# Shaping an antibody against a VapC family toxin

The target is a VapC family toxin from a type II toxin-antitoxin system of Methanomicrobiales. Its binding site is mostly helical, with a hydrophobic patch bordered by charged side chains.

Target sequence: MIYLDSNVFLYAILYEENSFPQVHQSKQLLSDIIRHNIQACTSILTWDEIVFVVRKKIGIDESIRTGEKFLSFPNMRFIEPDHEILTIAQDFITSYKIRPRDAIHAASAYHYGAKAFVSDDSDFDCMKEIQRVSLQDYSQ

Starting antibody Fv: VH: EVQLLESGGGLVQPGGSLRLSCAASGFDVGSHDMTWVRQAPGKGLEWVSSIYSDEGSTYYADSVKGRFTISRDNSKNTLYLQMNSLRAEDTAVYYCAKEGLDIFPTDHSFLWGRGTLVTVSS VL: DIQMTQSPSSLSASVGDRVTITCRASQSVDIIVNWYQQKPGKAPKLLIYAAKFLQSGVPSRFSGSGSGTDFTLTISSLQPEDFATYYCQQILSEAYTFGQGTKLEIK

Co-folded model of the target and the binder:
């Protein structure tokens, strides 16, 4: 099972095919998840991040449609951060001084035993508990 | 500017051969799943064959297996359907299509050409 | 191959009517079903993808629902331009199979 950062979805949502390699790579990864070729999870918090960015960059109507599509994504496990995950996230903030939202993503991935944390944010590379893989490196 | 254009249809005798072409513009055929769909006169849509963007895996409807071959030439950005041992029941309009799993599609994620008519008749 | 069985084969309705067309898959296709509209002499036009999402530019009177094996296309208030043939299609499997079509005629 792999954990998806919000940027994986945002590449597929915001950009036309052929804009750059990560757009095609994200669309292929999302297609593989739908076909049950890959087991994947993300946080329900990812909804908030995606809807916020789409609202800002495109507009309110498109953000509403995007939020509905994200929540309807098949074969995706949506992790709901609970007190246990937040306790782990607090330990991560203490140890690595990462941003609270990033700590929730990392704690969610760690708690559910994700084999890879698919993210283009290298701030996660300092963490021993997760293995970050860029979208480009994962797609090879 | 993003489009698919089929060509190569025509009249052919039973047992004959024909090669259909589908020229793509505005995207790379090698990066996407591509499909041939046909429609006999007065009939519904029938999936014929697909070639996948992965390693170029190909799949065929049972009605055409062993007689038709889907292929692509990425340098010419063109999809092909080689049709051999043609039968009267192969008479149809043949559509080239770009189709794939995309829950966040753009206007160009699903594309159909205008079709090319193949008539198999004595 | 996954069979898609569409019902009814043909349908007559009046402008303003609510029209419902159904499609059943021989095995689960999750939500991975498209609905197409085709007018005589034209290529098919995508209306609905992933069972329920409207393609850009499609009027809001069209809606889709379903998951697994049973899918429905609904036109809430039929317009004269909706005279066409409608197809469901699954694209989850390697064979992108279609339903046999529903011809919608306006009384």
């Amino acid at each position: 099972m792999i954990y998806l950062d919000s940027n994986v979805f945002l590449y597929a949502i915001l950009y036309e095919e052929n804009s750059f390699p990560q757009v095609h790579q994200s669309k292929q990864l999302l297609s593989d998840i739908i076909r049950h070729n890959i087991q994947a999870c993300t946080s329900i918090l990812t909804w908030d991040e995606i809807v916020f960015v789409v609202r800002k960059k495109i507009g309110i109507d498109e953000s509403i449609r995007t939020g509905e599509k994200f929540l309807s994504f098949p074969n995706m496990r949506f992790i709901e951060p609970d007190h246990e995950i937040l306790t782990i996230a607090q330990d991560f903030i203490t140890s690595y001084k990462i941003r609270p939202r990033d700590a929730i993503h990392a704690a969610s991935a760690y708690h559910y035993g994700a084999k890879a944390f698919v993210s283009d944010d290298s701030d996660f590379d300092c963490m021993k508990e997760i293995q970050r893989v860029s979208l480009q490196d994962y797609s090879q | 500017e993003v489009q698919l254009l089929e060509s190569g249809g025509g009249l052919v005798q039973p047992g004959g051969s024909l090669r259909l072409s589908c020229a793509a513009s505005g995207f790379d055929v090698g990066s996407h799943d591509m499909t041939w769909v046909r429609q006999a006169p007065g009939k519904g849509l029938e999936w014929v064959s697909s070639i996948y963007s992965d390693e170029g895996s190909t799949y065929y409807a049972d009605s055409v297996k062993g007689r038709f071959t889907i292929s692509r030439d990425n340098s010419k950005n063109t999809l092909y359907l080689q049709m051999n041992s043609l039968r009267a029941e192969d008479t149809a309009v043949y559509y080239c299509a770009k189709e794939g799993l995309d829950i966040f599609p753009t206007d160009h994620s699903f594309l159909w050409g205008r079709g090319t008519l193949v008539t198999v008749s004595s | 191959d996954i069979q898609m069985t569409q019902s009814p084969s043909s349908l007559s309705a009046s402008v303003g009517d609510r029209v419902t067309i159904t499609c059943r898959a021989s095995q689960s296709v999750d939500i991975i079903v498209n609905w197409y509209q085709q007018k005589p002499g034209k290529a098919p036009k995508l209306l609905i993808y992933a069972a329920k999402f409207l393609q850009s530019g499609v009027p809001s009177r069209f809606s889709g629902s379903g998951s697994g094996t049973d899918f429905t296309l609904t036109i809430s208030s039929l317009q004269p331009e909706d005279f066409a043939t409608y197809y469901c299609q699954q694209i989850l499997s390697e064979a992108y199979t279609f339903g046999q079509g529903t011809k919608l005629e306006i009384k």

None of these antibodies was made or assayed; structures and binding outcomes alike are predictions.

H: and L: mark the antibody's heavy and light chains, each numbered sequentially, and unprefixed residues belong to the target. Each candidate is compared with its parent, the best design so far.

## Candidate 1: What do Y to R at position L:49 and F to Y at position L:53 do?

Result: This candidate is predicted to bind far more weakly. In the parent, framework residue L:Y49 hydrogen-bonds to K69, and L:F53 lies against E68, K69 and S72. Arginine might repel K69, but the variant cannot be placed reliably.

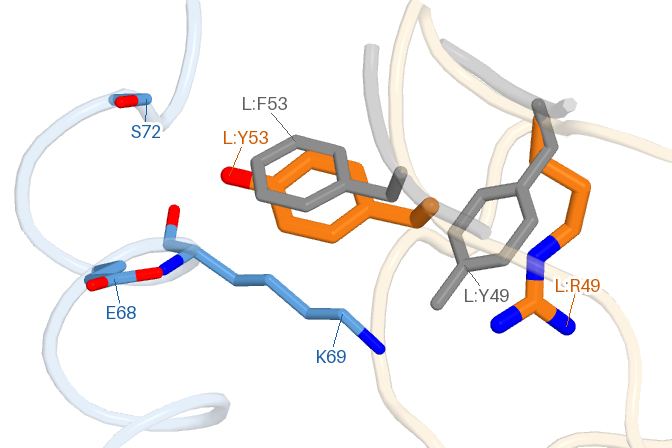
The substitutions at L:49 and L:53 near E68, K69 and S72, with old side chains gray, new ones orange and target residues blue. The close-ups each come from a single predicted structure, whose polar contacts are dashed; only those that persist from model to model count as bonds in the text.

## Candidate 2: What follows from F to Q at position H:104 and I to F at position L:32?

Result: Much weaker binding is predicted, with no dependable pose. H:F104, in CDR-H3, normally nestles among A12, I13, L30, K69 and F73, while L:I32 meets I34. Polar glutamine probably suits that greasy patch poorly, though either substitution could be responsible.

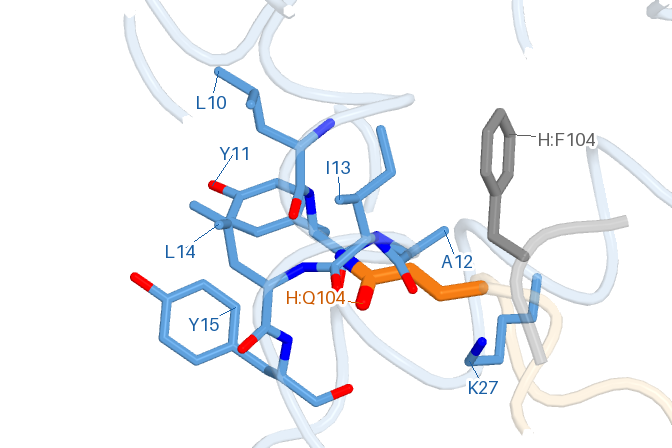
F to Q at position H:104, overlaid on the parent's pose near A12, I13 and K27.

## Candidate 3: What about H to Y at position H:32, I to Y at position L:32 and Y to Q at position L:49?

Result: The variant is expected to bind far more weakly. The original residues hydrogen-bond to E17, rest on I34 and hydrogen-bond to K69, respectively. Without a trustworthy pose, the damaging change cannot be identified.

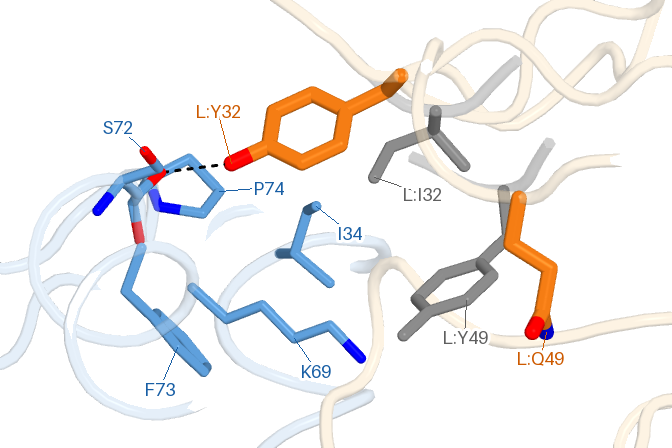
The substitutions at L:32 and L:49 near I34 and K69.

## Candidate 4: How do F to W at position H:27, S to A at position H:53, D to P at position H:102 and F to L at position H:104 fare?

Result: Predicted binding is far weaker, and the pose shifts. Alanine loses the hydrogen bond to Q28, proline loses the salt bridge to K27, and tryptophan makes no lasting contact. Leucine reaches only I13 and K69. A new salt bridge from H:E99 to R35 apparently cannot compensate.

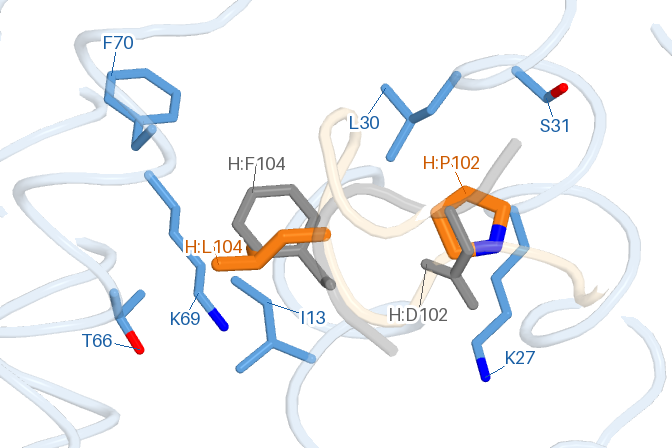
The substitutions at H:102 and H:104 near I13, K27 and K69.

## Candidate 5: What happens with K to V at position H:98 and D to Y at position L:30?

Result: This pair is predicted to bind much more weakly, and its placement is uncertain. Valine cannot keep lysine's salt bridge to E17, and bulky tyrosine might crowd P74, where the aspartate rested.

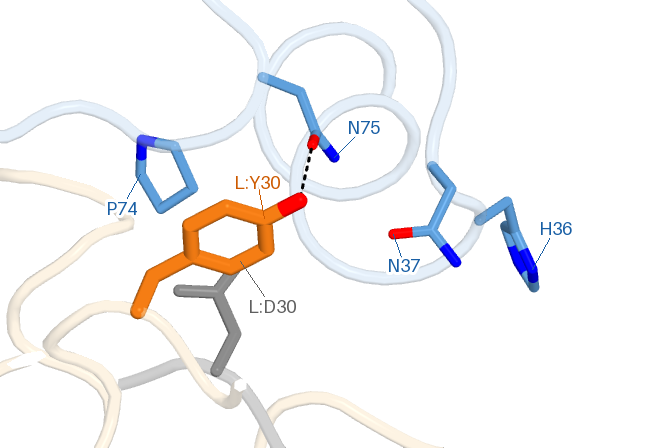
D to Y at position L:30 near H36 and P74.

## Candidate 6: What do V to I at position H:29, F to Y at position H:110, I to M at position L:32 and E to D at position L:94 do?

Result: Predicted binding is about the same, so the parent stays. Methionine preserves the hydrophobic contact with I34, and the other positions do not engage the target before or after.

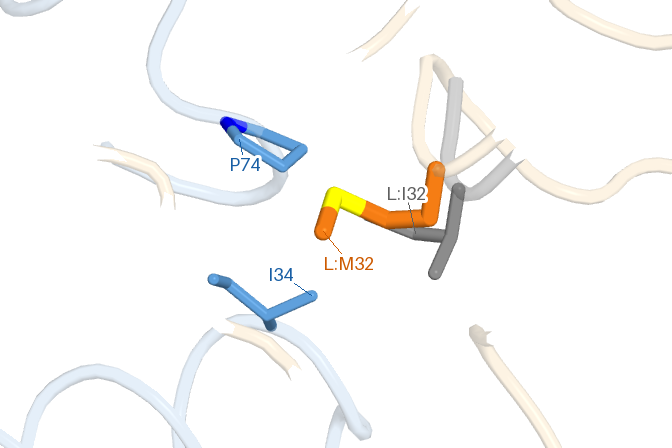
I to M at position L:32 beside I34 and P74.

## Candidate 7: What about G to T at position H:26, I to R at position H:103 and D to S at position L:30?

Result: Far weaker binding is expected, and no reliable pose emerges. In the parent, these positions graze N18, press against F73 and rest on P74, respectively. Placing charged arginine beside hydrophobic F73 is one plausible cost.

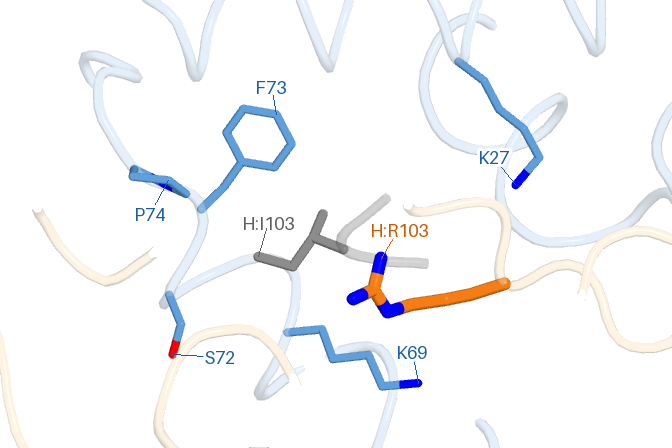
I to R at position H:103, overlaid on the parent's pose near K69 and F73.

## Candidate 8: What follows from H to K at position H:32 and Y to E at position L:49?

Result: This candidate is predicted to bind more tightly and becomes the parent. L:E49 replaces a hydrogen bond to K69 with a salt bridge, while H:K32 only grazes E17, histidine's former hydrogen-bond partner. Backbone hydrogen bonds appear from H:I103 to K69 and from L:L54 to R65, although L:K52 and L:F53 release S72. Better charge matching may help, but neither substitution is tested alone.

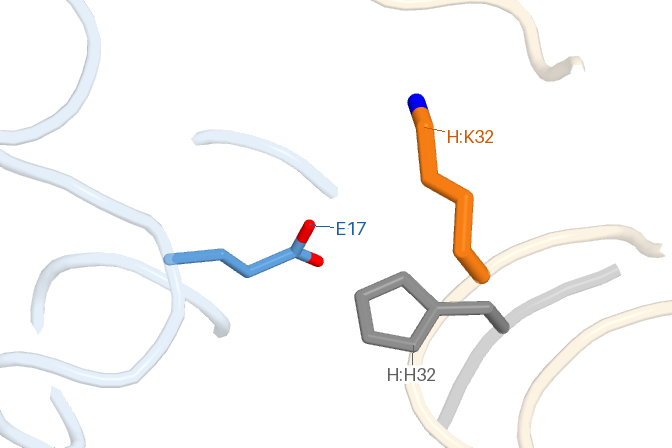
H to K at position H:32 beside E17.

## Candidate 9: How do S to Y at position H:31, Y to W at position H:52 and P to A at position H:105 fare?

Result: Tighter binding is predicted, and all three carry forward. In CDR-H1, tyrosine's ring covers E17, N18 and H24, which serine scarcely reached. Tryptophan keeps the packing on R35. Alanine, which unlike proline has a backbone NH, forms a backbone hydrogen bond to K69.

Neighbouring H:F104 gains F9, T66 and F70 while giving up A12 and its backbone bond to K27, suggesting that the loop settles differently.

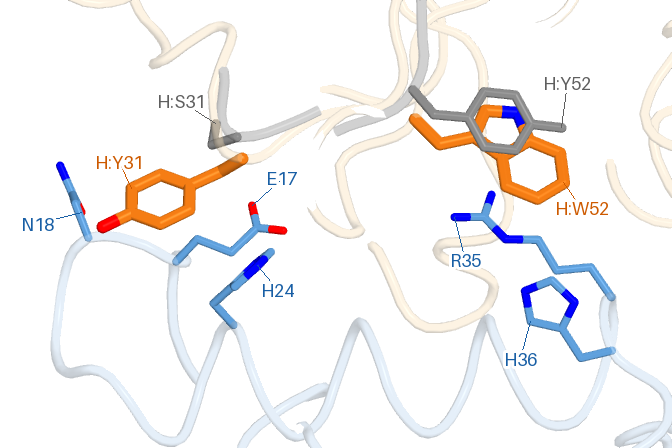
The substitutions at H:31 and H:52 near E17, N18, H24 and R35.

## Candidate 10: What happens with I to L at position H:103, H to F at position H:108 and I to F at position L:31?

Result: Modelled binding weakens sharply. Leucine trades I34 for F73, L:F31 retains S72 and P74, and H:108 stays unengaged. H:A105 loses its bond to K69 and H:L101 leaves S31, so a disturbed CDR-H3 fit may contribute.

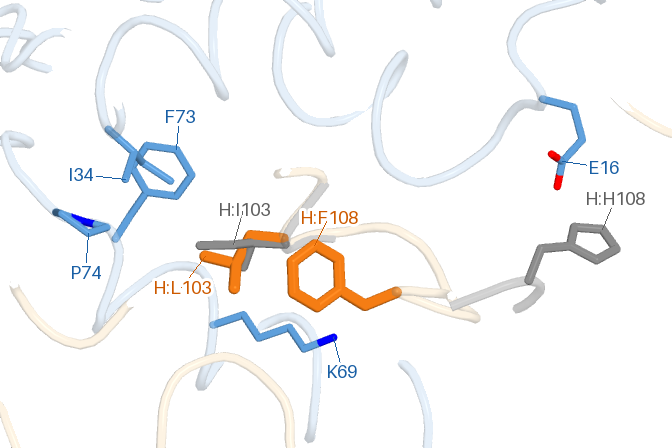
The substitutions at H:103 and H:108 with E16, I34, K69 and F73.

## Candidate 11: What do D to T at position H:28 and H to D at position H:108 do?

Result: Predicted binding is essentially unchanged, and the parent is kept. Threonine gives up only a glancing touch on N18, and neither residue at H:108 holds the target.

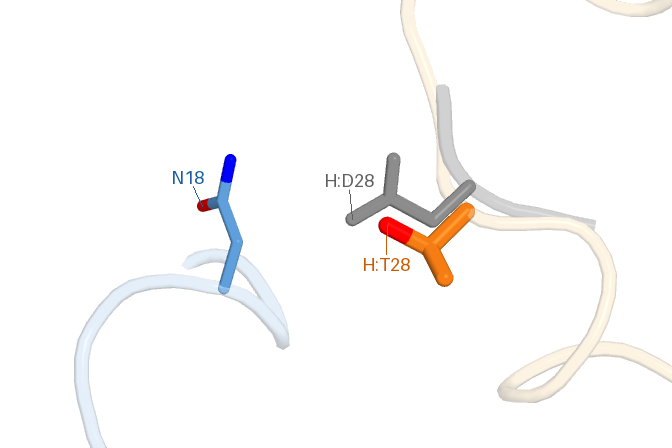
D to T at position H:28 near N18.

## Candidate 12: What about L to F at position H:101, D to N at position H:102 and F to V at position H:104?

Result: The variant is predicted to bind far more weakly. H:F101 keeps leucine's partners, but neutral asparagine loses the K27 salt bridge. Small valine reaches only I13 and F73, probably leaving the hydrophobic patch underfilled.

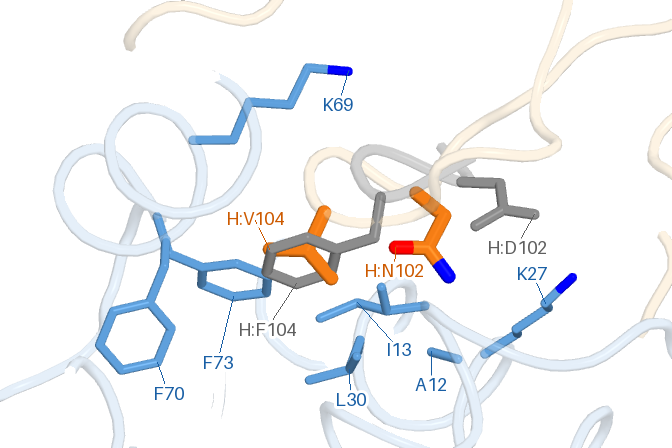
The substitutions at H:102 and H:104 near I13, K27 and F73.

## Candidate 13: How do K to H at position H:32, W to Y at position H:52, H to D at position H:108 and I to M at position L:32 fare?

Result: Weaker binding is predicted. In the current parent, H:K32 forms a salt bridge with E17, which histidine hardly reaches. H:Y52 and L:M32 preserve packing on R35 and I34, while H:I103 shifts its packing from I34 and K69 to F73. Since H:D108 and L:M32 appeared in neutral candidates, the two reversions are likelier causes.

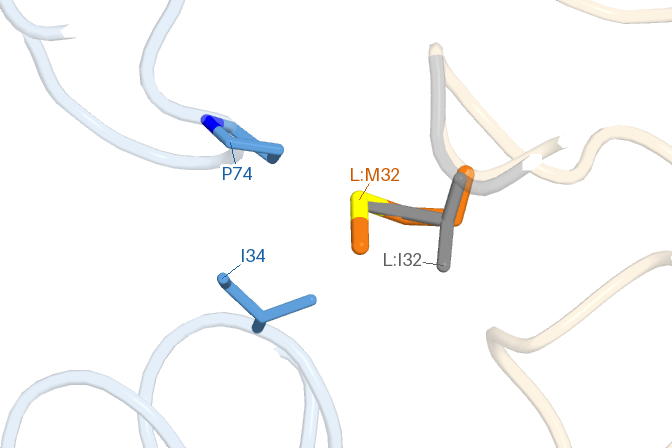
I to M at position L:32 near I34 and P74.

## Candidate 14: What follows from D to Y at position H:33, I to T at position H:103, T to V at position H:106 and F to W at position L:53?

Result: Binding is expected to be much weaker, with no credible pose. Tyrosine removes the charge that paired with R35, and threonine brings polarity where isoleucine met I34 and K69. The other substitutions alter residues lying against E62 (H:106) and E68 and K69 (L:53), so the cause remains open.

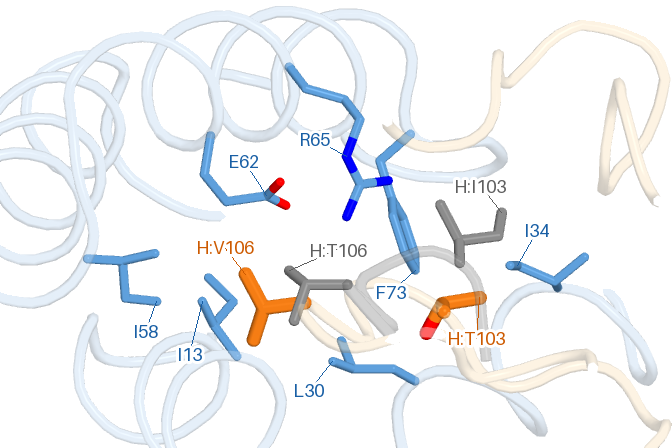
The substitutions at H:103 and H:106 near I34, E62 and F73.

## Candidate 15: What happens with E to G at position H:55, E to M at position H:99, E to Y at position L:49 and A to S at position L:95?

Result: This candidate is predicted to bind more tightly and becomes the parent. L:E49 had only brushed K69 in the preceding parent, whereas the restored tyrosine both hydrogen-bonds to it and lies against it. H:I103 also regains F73. The other positions make no stable target contact, so contacts cannot explain any part they play.

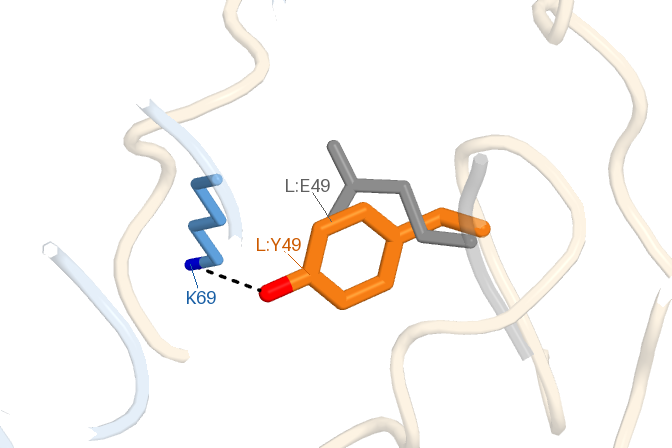
E to Y at position L:49 beside K69.

## Candidate 16: What do K to Y at position H:32, F to W at position H:104 and L to I at position L:92 do?

Result: Predicted binding weakens, and the parent stays. Tyrosine touches E17 but cannot form a salt bridge. Tryptophan gains A12 while losing F9 and L30, and L:I92 only skims I34 and R35, where leucine sat against I34.

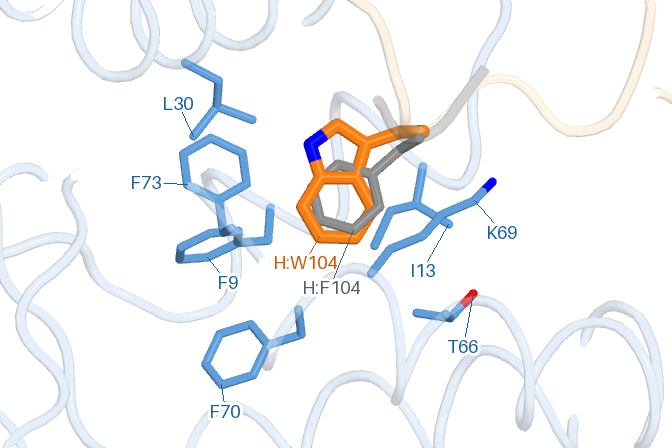
F to W at position H:104 among F9, I13, L30, F70 and F73.

## The resulting design

Candidate 15 is the best overall and is predicted to bind far more tightly than the start. It carries H:Y31, H:K32, H:W52, H:G55, H:M99, H:A105 and L:S95, with L:49 back at tyrosine.

Final sequences: VH: EVQLLESGGGLVQPGGSLRLSCAASGFDVGYKDMTWVRQAPGKGLEWVSSIWSDGGSTYYADSVKGRFTISRDNSKNTLYLQMNSLRAEDTAVYYCAKMGLDIFATDHSFLWGRGTLVTVSS VL: DIQMTQSPSSLSASVGDRVTITCRASQSVDIIVNWYQQKPGKAPKLLIYAAKFLQSGVPSRFSGSGSGTDFTLTISSLQPEDFATYYCQQILSESYTFGQGTKLEIK

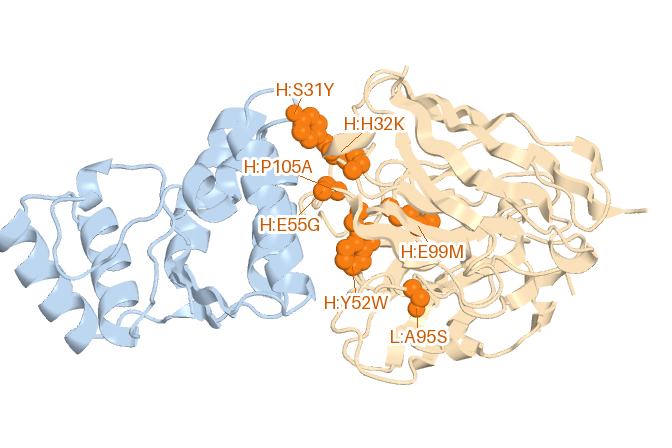
The final complex, with the target pale blue, the binder pale orange and side chains that differ from the start as orange spheres.

## What this target wants from a binder

The predictions favor a hydrophobic CDR-H3 core: H:L101 on I34 and R35, H:I103 on I34, K69 and F73, and H:F104 in the patch around F9, I13, L30 and F70.

Around it, they favor complementary charges: H:K32 for E17, H:D33 for R35 and H:D102 for K27. Aromatic side chains cover the rim, with H:Y31 on E17 and H24, H:W52 on R35, and L:Y49 and L:F53 on K69. H:S53 supplies a hydrogen bond to Q28, and L:32 accepts isoleucine or methionine against I34.

The predictions discourage removing those charges, replacing H:I103, or making H:F104 smaller, larger or polar. Every candidate combines substitutions, so these preferences are inferred from patterns rather than isolated effects.